The target is an Asp23/Gls24 family envelope stress response protein from Candidatus Bipolaricaulota.

Target sequence: MARDEELIGESPEEGQISISRDVIATIAGLAAVDVAGVAPPRGGTMPRGEAVRRLVEVELSEGRVRLALKVGVLYGHAVQEVAQALQTRVKAEVEKMTALPVDEVNVEVVRVVFPEEGRRKGRSS

Starting antibody Fv, numbered sequentially along each chain: VH: QITLKESGPTLVKPTQTLTLTCTFSGFSLSTRGVAISWIRQPPGKALEWLALIMGNGSTFNNPSLKSRLTVTKDTSKNQVVLTMTNMDPVDTATYYCARARGNRGFDYWGQGTLVTVSS VL: DIQMTQSPSSLSTSVGDRVTITCRASQGVEDELAWYQQKPGKAPKLLIYEASNLRSGVASRFSGSGSGTDFTFTISSLQPEDVATYFCQQQYGLPFTFGQGTKLEIK

All structures and effects described here come from computation, and none has been measured in an experiment.

The first mutant is heavy S58M, in CDR-H2, where the serine only grazes target H77, A78 and V79. The variant is predicted to be strongly affinity-lowering relative to the starting design. It yields no reliable bound structure, so the cause is uncertain, but a long methionine may not fit where the small serine sits. The starting design remains the current lead.

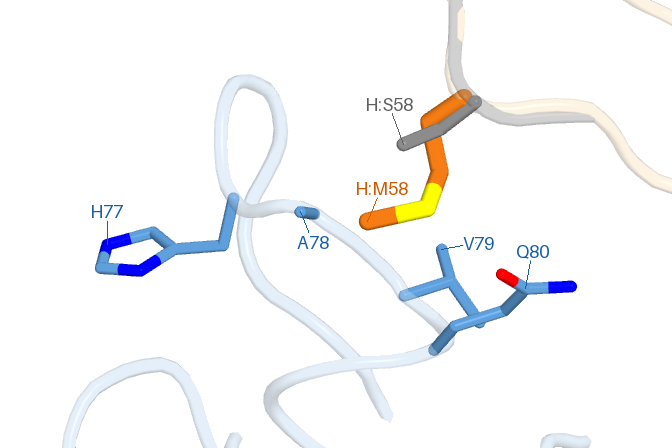
Heavy S58M is overlaid on the earlier design's pose near target H77, A78, V79 and Q80, with the old side chain gray, the new one orange and target residues blue. Dashes in these pictures mark polar contacts in a single prediction; some don't hold up in repeat predictions, and the text doesn't count them.

Light L94V changes a CDR-L3 leucine that lies against target V110 and R111 and shares a backbone-to-backbone hydrogen bond with V110. For this variant, the interface is predicted to bind far worse, and the change is dropped. No dependable placement emerges. Valine is shorter and branches next to the backbone, which could cost packing or strain that hydrogen bond.

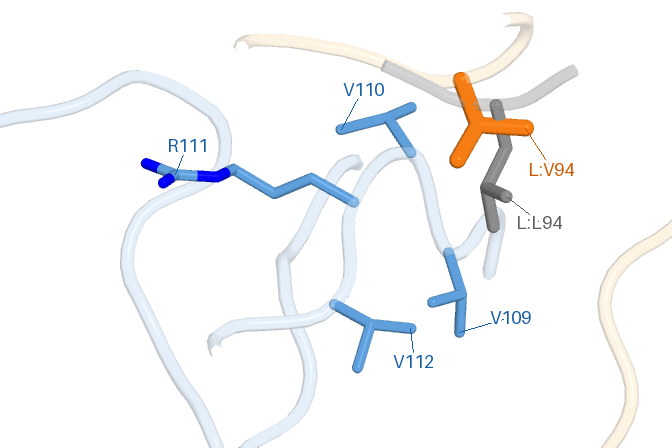
Light L94V is shown with target V109, V110, R111 and V112.

Heavy V34A shortens a CDR-H1 residue whose backbone hydrogen-bonds to target Y75. With V34A, the binder is expected to grip the target far worse, so valine stays. The modelled complex is too uncertain to read. Since the original bond uses the backbone, the valine side chain may matter by holding the loop in shape.

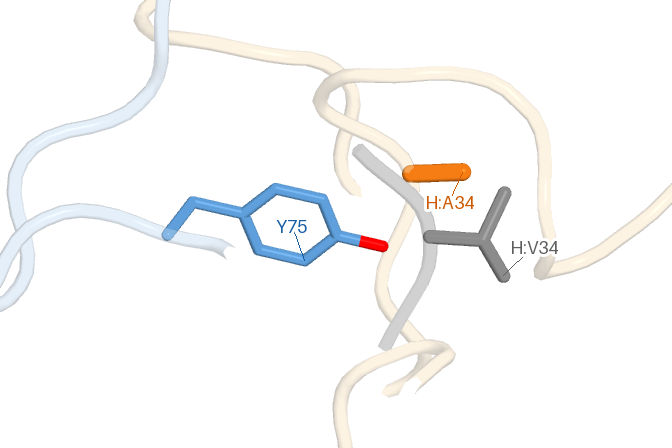
Heavy V34A is shown beside target Y75.

Heavy N56Y replaces a CDR-H2 asparagine that rests on target G76 and hydrogen-bonds to the backbone of G76 and H77. If the binder undergoes N56Y, its complex is predicted to form much less readily, and the change is set aside. No clear binding mode appears. A bulky tyrosine probably cannot reproduce the short-range bonds that the amide makes to this target loop.

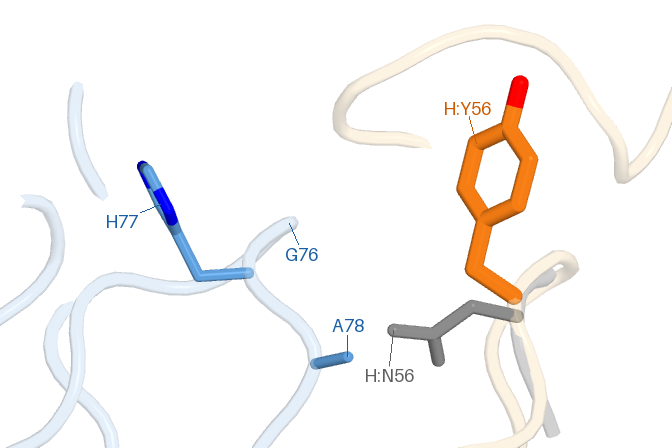
Heavy N56Y is shown with target G76, H77 and A78.

Heavy F60L alters a CDR-H2 phenylalanine that sits on a hydrophobic patch of target V79, V109 and V112. When introduced into the binder, F60L improves predicted binding, and this mutant becomes the current lead. Leucine keeps only the packing against V109. Heavy A35 also loses its packing with target F114, and heavy N56 its bond to target G76. These losses do not explain the gain, though a smaller, more flexible side chain may be easier to seat here.

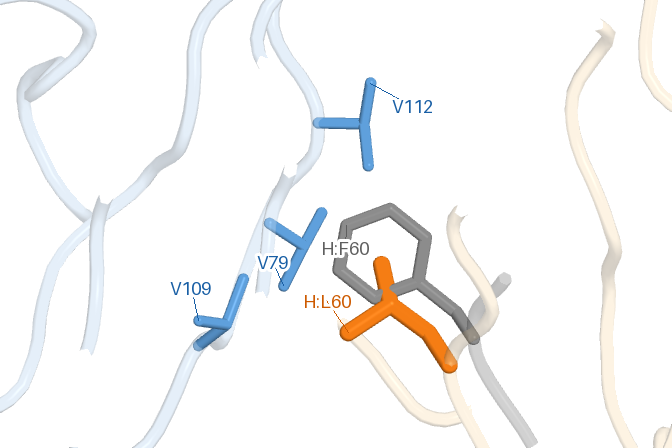
Heavy F60L is shown against target V79, V109 and V112.

Light E30D shortens a CDR-L1 glutamate that, in the current lead, merely brushes target G43 and G44. The variant is predicted to be affinity-preserving and is not carried forward. Aspartate stays in faint contact with G43, which suggests that the exact reach of this acidic side chain matters little.

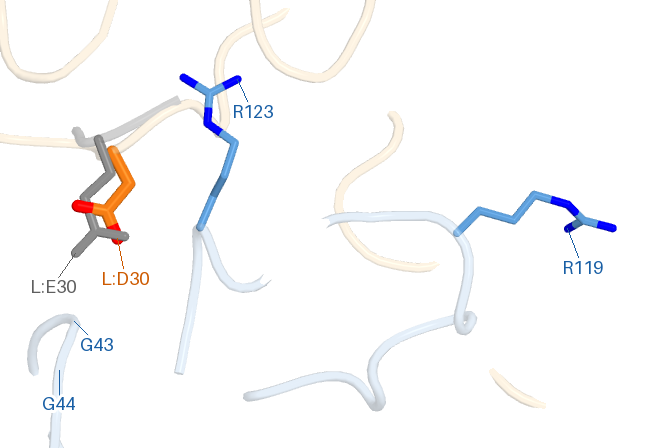
Light E30D is shown with target G43, G44, R119 and R123.

Heavy G102V adds a branched side chain to a CDR-H3 glycine that makes only glancing contact with target F114. For this variant, the modelled interface binds far worse, and glycine is kept. The binder cannot be placed with confidence. The loop may lack room for a side chain here, or may need a backbone shape that glycine adopts most easily.

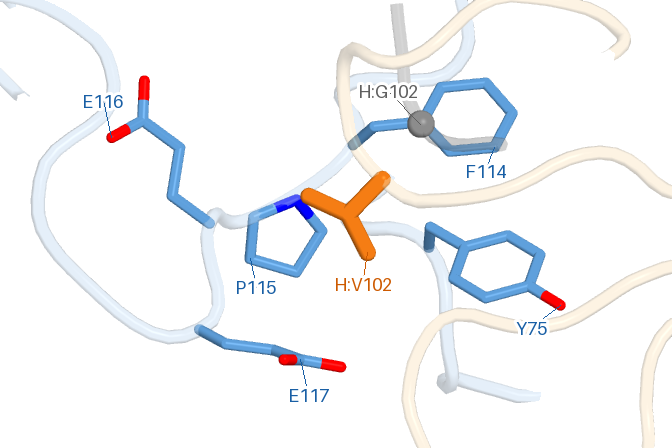
Heavy G102V is shown with target Y75, F114, P115, E116 and E117.

Light E30Y puts an aromatic ring in place of the glutamate that skims target G43 and G44. With E30Y, the binder is predicted to hold the target much more weakly, and the current lead stands. There is no trustworthy complex to inspect. Given that aspartate is tolerated, the added bulk or the loss of negative charge could be responsible.

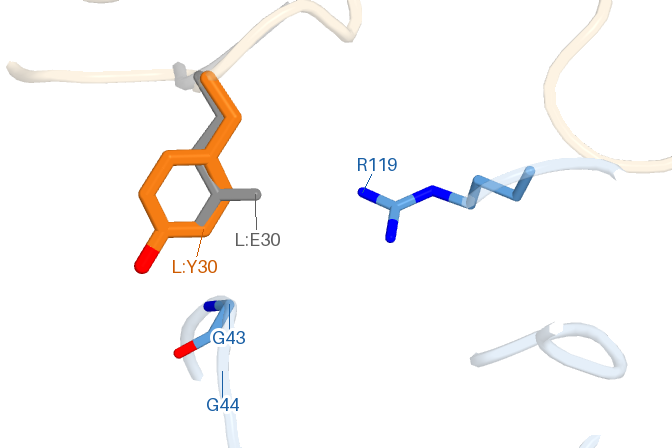
Light E30Y is overlaid on the earlier design's pose near target G43, G44 and R119.

Light G93L gives a side chain to a CDR-L3 glycine that hardly reaches target V110. If the binder takes on G93L, its complex is expected to form more readily, and the change joins heavy F60L in the current lead. The leucine packs against target V110 and R111, while light Y92 loses its backbone hydrogen bond to R111 and light L94 its packing there. Covering the valine and the aliphatic stem of the arginine plausibly outweighs those losses.

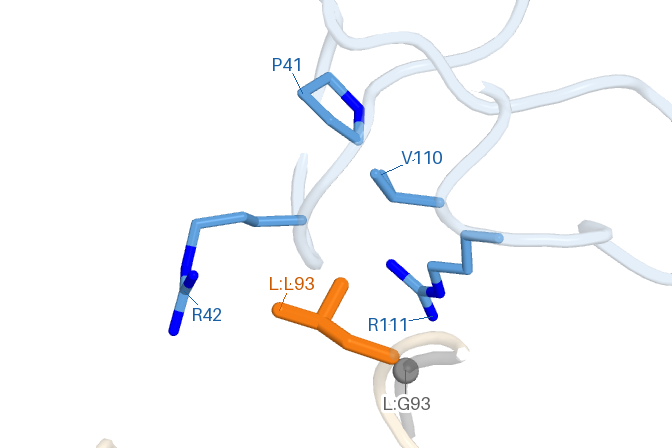
Light G93L is shown with target P41, R42, V110 and R111.

Light L94I swaps in an isomer of the leucine that now packs against target V110 and pairs with its backbone. When introduced into the current lead, L94I impairs predicted binding and is not kept. Isoleucine makes the same contacts, so these do not account for the decline. Both isoleucine and valine branch at the beta carbon, hinting that this shape suits the position poorly.

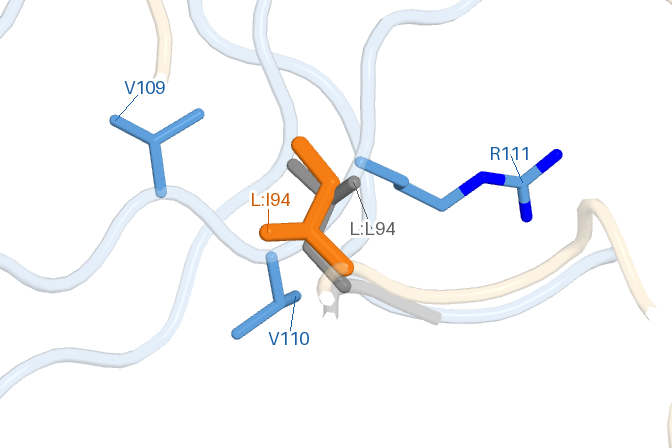
Light L94I is shown with target V109, V110 and R111.

Heavy G102A adds just a methyl group to the CDR-H3 glycine at the edge of target F114. The variant is computed to be strongly affinity-lowering, and glycine stays. Alanine does pack against F114, so an added contact is no guarantee of a better design. Together with the valine result, this suggests that even a small side chain disturbs the loop's shape or fit.

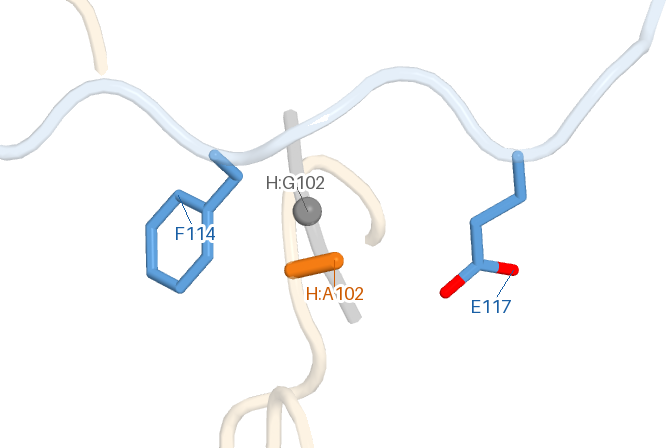
Heavy G102A is shown beside target F114 and E117.

Light Y92F removes the hydroxyl from a CDR-L3 tyrosine that lies against target R42 and R111 and hydrogen-bonds to the backbone of G43. For this variant, the interface is predicted to bind about as well, and the current lead is unchanged. Phenylalanine loses the hydrogen bond but still meets both arginines, so the ring seems to do most of the work.

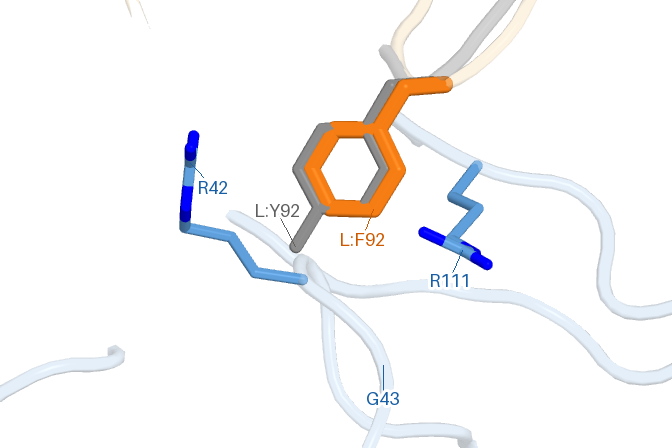
Light Y92F is shown with target R42, G43 and R111.

Light N53Q lengthens a CDR-L2 asparagine in marginal contact with target G122 and R123, near the C-terminus. With N53Q, the binder is expected to grip the target about the same, and the change is not adopted. Glutamine finds no persistent partner on the target, consistent with a peripheral position that contributes little.

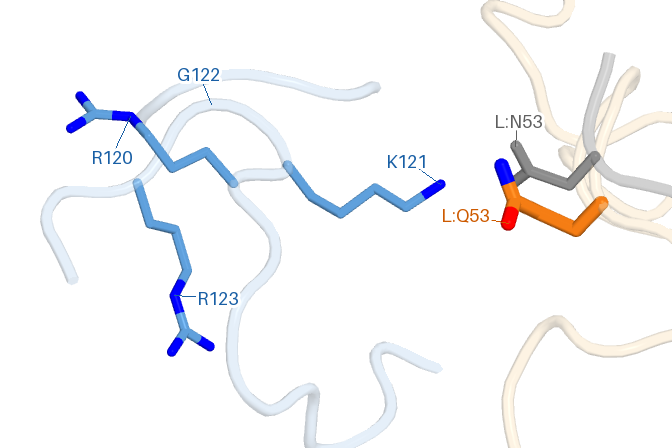
Light N53Q is shown with target R120, K121, G122 and R123.

Light F96W enlarges a CDR-L3 phenylalanine that has no lasting contact with the target. If the binder undergoes F96W, its complex is predicted to form more readily, making this mutant the current lead. Tryptophan packs against target F114, probably because its larger ring system spans a gap that phenylalanine leaves open. Elsewhere, light E32 gains a salt bridge to target R111 and light L94 regains its packing there, while heavy M54 loses its packing with target V112. Some of the benefit may come from these shifts.

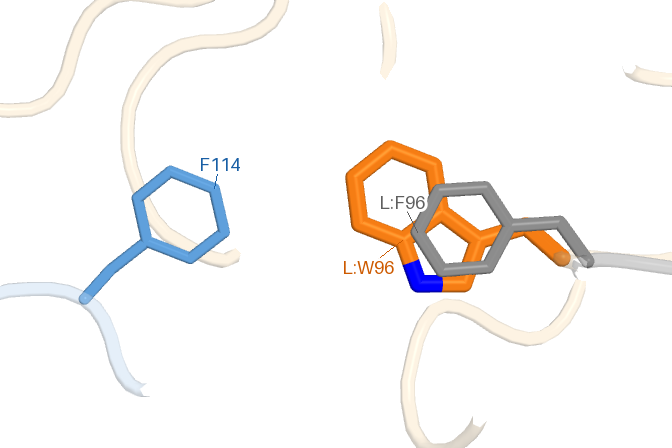
Light F96W is shown beside target F114.

Heavy M54P replaces a CDR-H2 methionine that leans on target Y75. When introduced into the binder, M54P severely impairs predicted binding and is discarded. Proline still touches Y75, and packing appears between heavy N56 and target G76, heavy L60 and target V112, and light Y92 and target R111. The contacts therefore leave the result unexplained. Proline's rigid ring and missing backbone NH may strain the start of the loop.

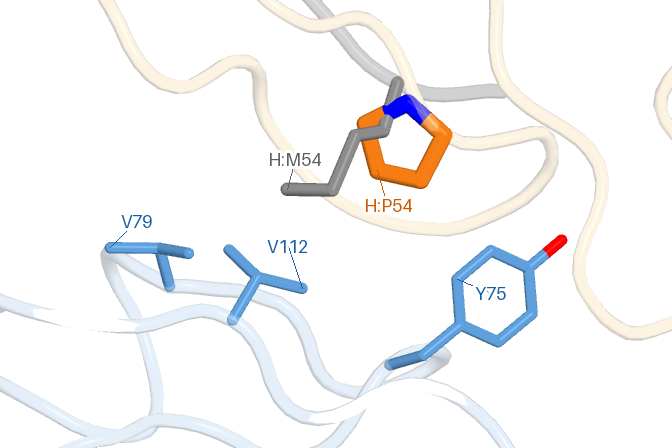
Heavy M54P is shown with target Y75, V79 and V112.

Heavy R32P replaces a CDR-H1 arginine that rests against target P115. The variant is predicted to be affinity-preserving, and the current lead keeps its arginine. Proline only brushes target Y75, and the salt bridge from light E32 to target R111 disappears. Neither that bridge nor the P115 contact appears to be essential.

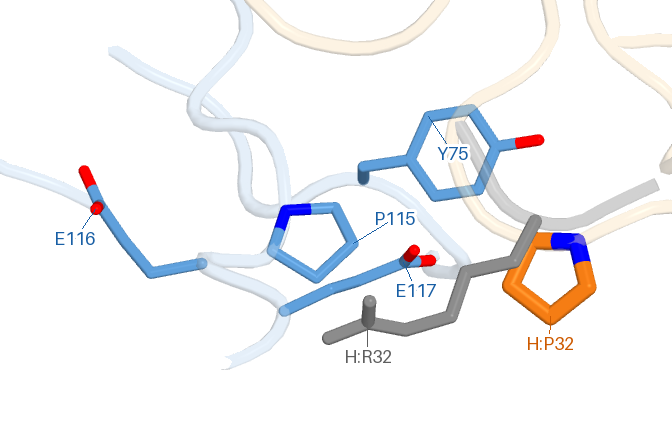
Heavy R32P is shown with target Y75, P115, E116 and E117.

Heavy S58W changes the CDR-H2 serine, which in the current lead sits against target V79 and hydrogen-bonds to its backbone. For this variant, the interface is predicted to bind far worse, so serine is retained. As with methionine, no reliable bound structure results. Both outcomes suggest a tight spot where large side chains do not fit, and tryptophan also lacks the serine's hydroxyl.

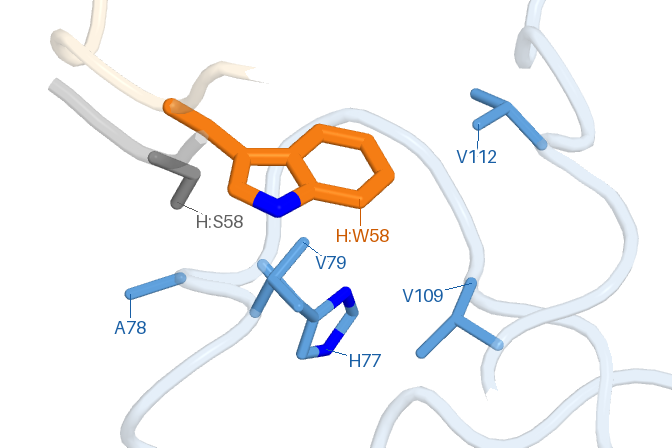
Heavy S58W is shown with target H77, A78, V79, V109 and V112.

The best design overall carries heavy F60L and light G93L/F96W. It is predicted to bind far better than the starting design, and its interface is modelled with confidence.

Final sequence: VH: QITLKESGPTLVKPTQTLTLTCTFSGFSLSTRGVAISWIRQPPGKALEWLALIMGNGSTLNNPSLKSRLTVTKDTSKNQVVLTMTNMDPVDTATYYCARARGNRGFDYWGQGTLVTVSS VL: DIQMTQSPSSLSTSVGDRVTITCRASQGVEDELAWYQQKPGKAPKLLIYEASNLRSGVASRFSGSGSGTDFTFTISSLQPEDVATYFCQQQYLLPWTFGQGTKLEIK

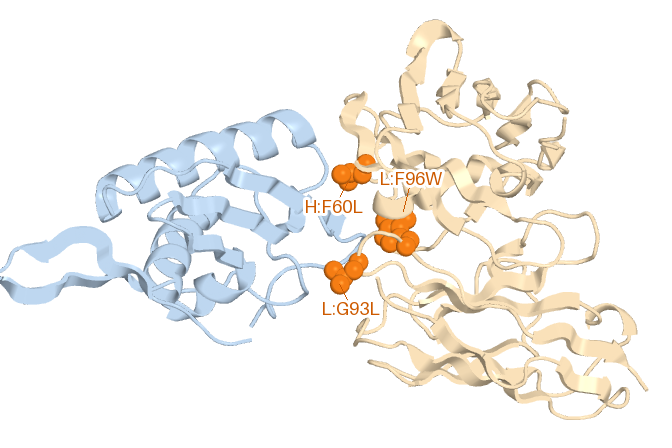
The whole final complex is shown with the target pale blue, the binder pale orange and the side chains of heavy F60L and light G93L/F96W as orange spheres.

Against this target, the predictions favor a CDR-L3 rich in hydrophobic and aromatic side chains. Leucines at light 93 and 94 cover target V110 and R111, with light 94 also pairing with the V110 backbone, and tryptophan at light 96 reaches target F114. At light 92, tyrosine and phenylalanine serve about equally against target R42.

On the heavy chain, they favor a close fit along target Y75 to V79. The backbone of heavy T31, G33 and V34 hydrogen-bonds to Y75, and heavy M54 packs against it. The small polar side chains of heavy N56 and S58 bond to the target backbone at G76, H77 and V79. At heavy 60, beside target V109, leucine is preferred to phenylalanine.

Light E30D, light N53Q and heavy R32P make little predicted difference. The predictions argue against large side chains at heavy 56 and 58, tyrosine at light 30 and beta-branched residues at light 94. They also favor leaving alone the residues that probably set loop shape: valine at heavy 34, methionine rather than proline at heavy 54, and glycine at heavy 102, where even alanine is costly.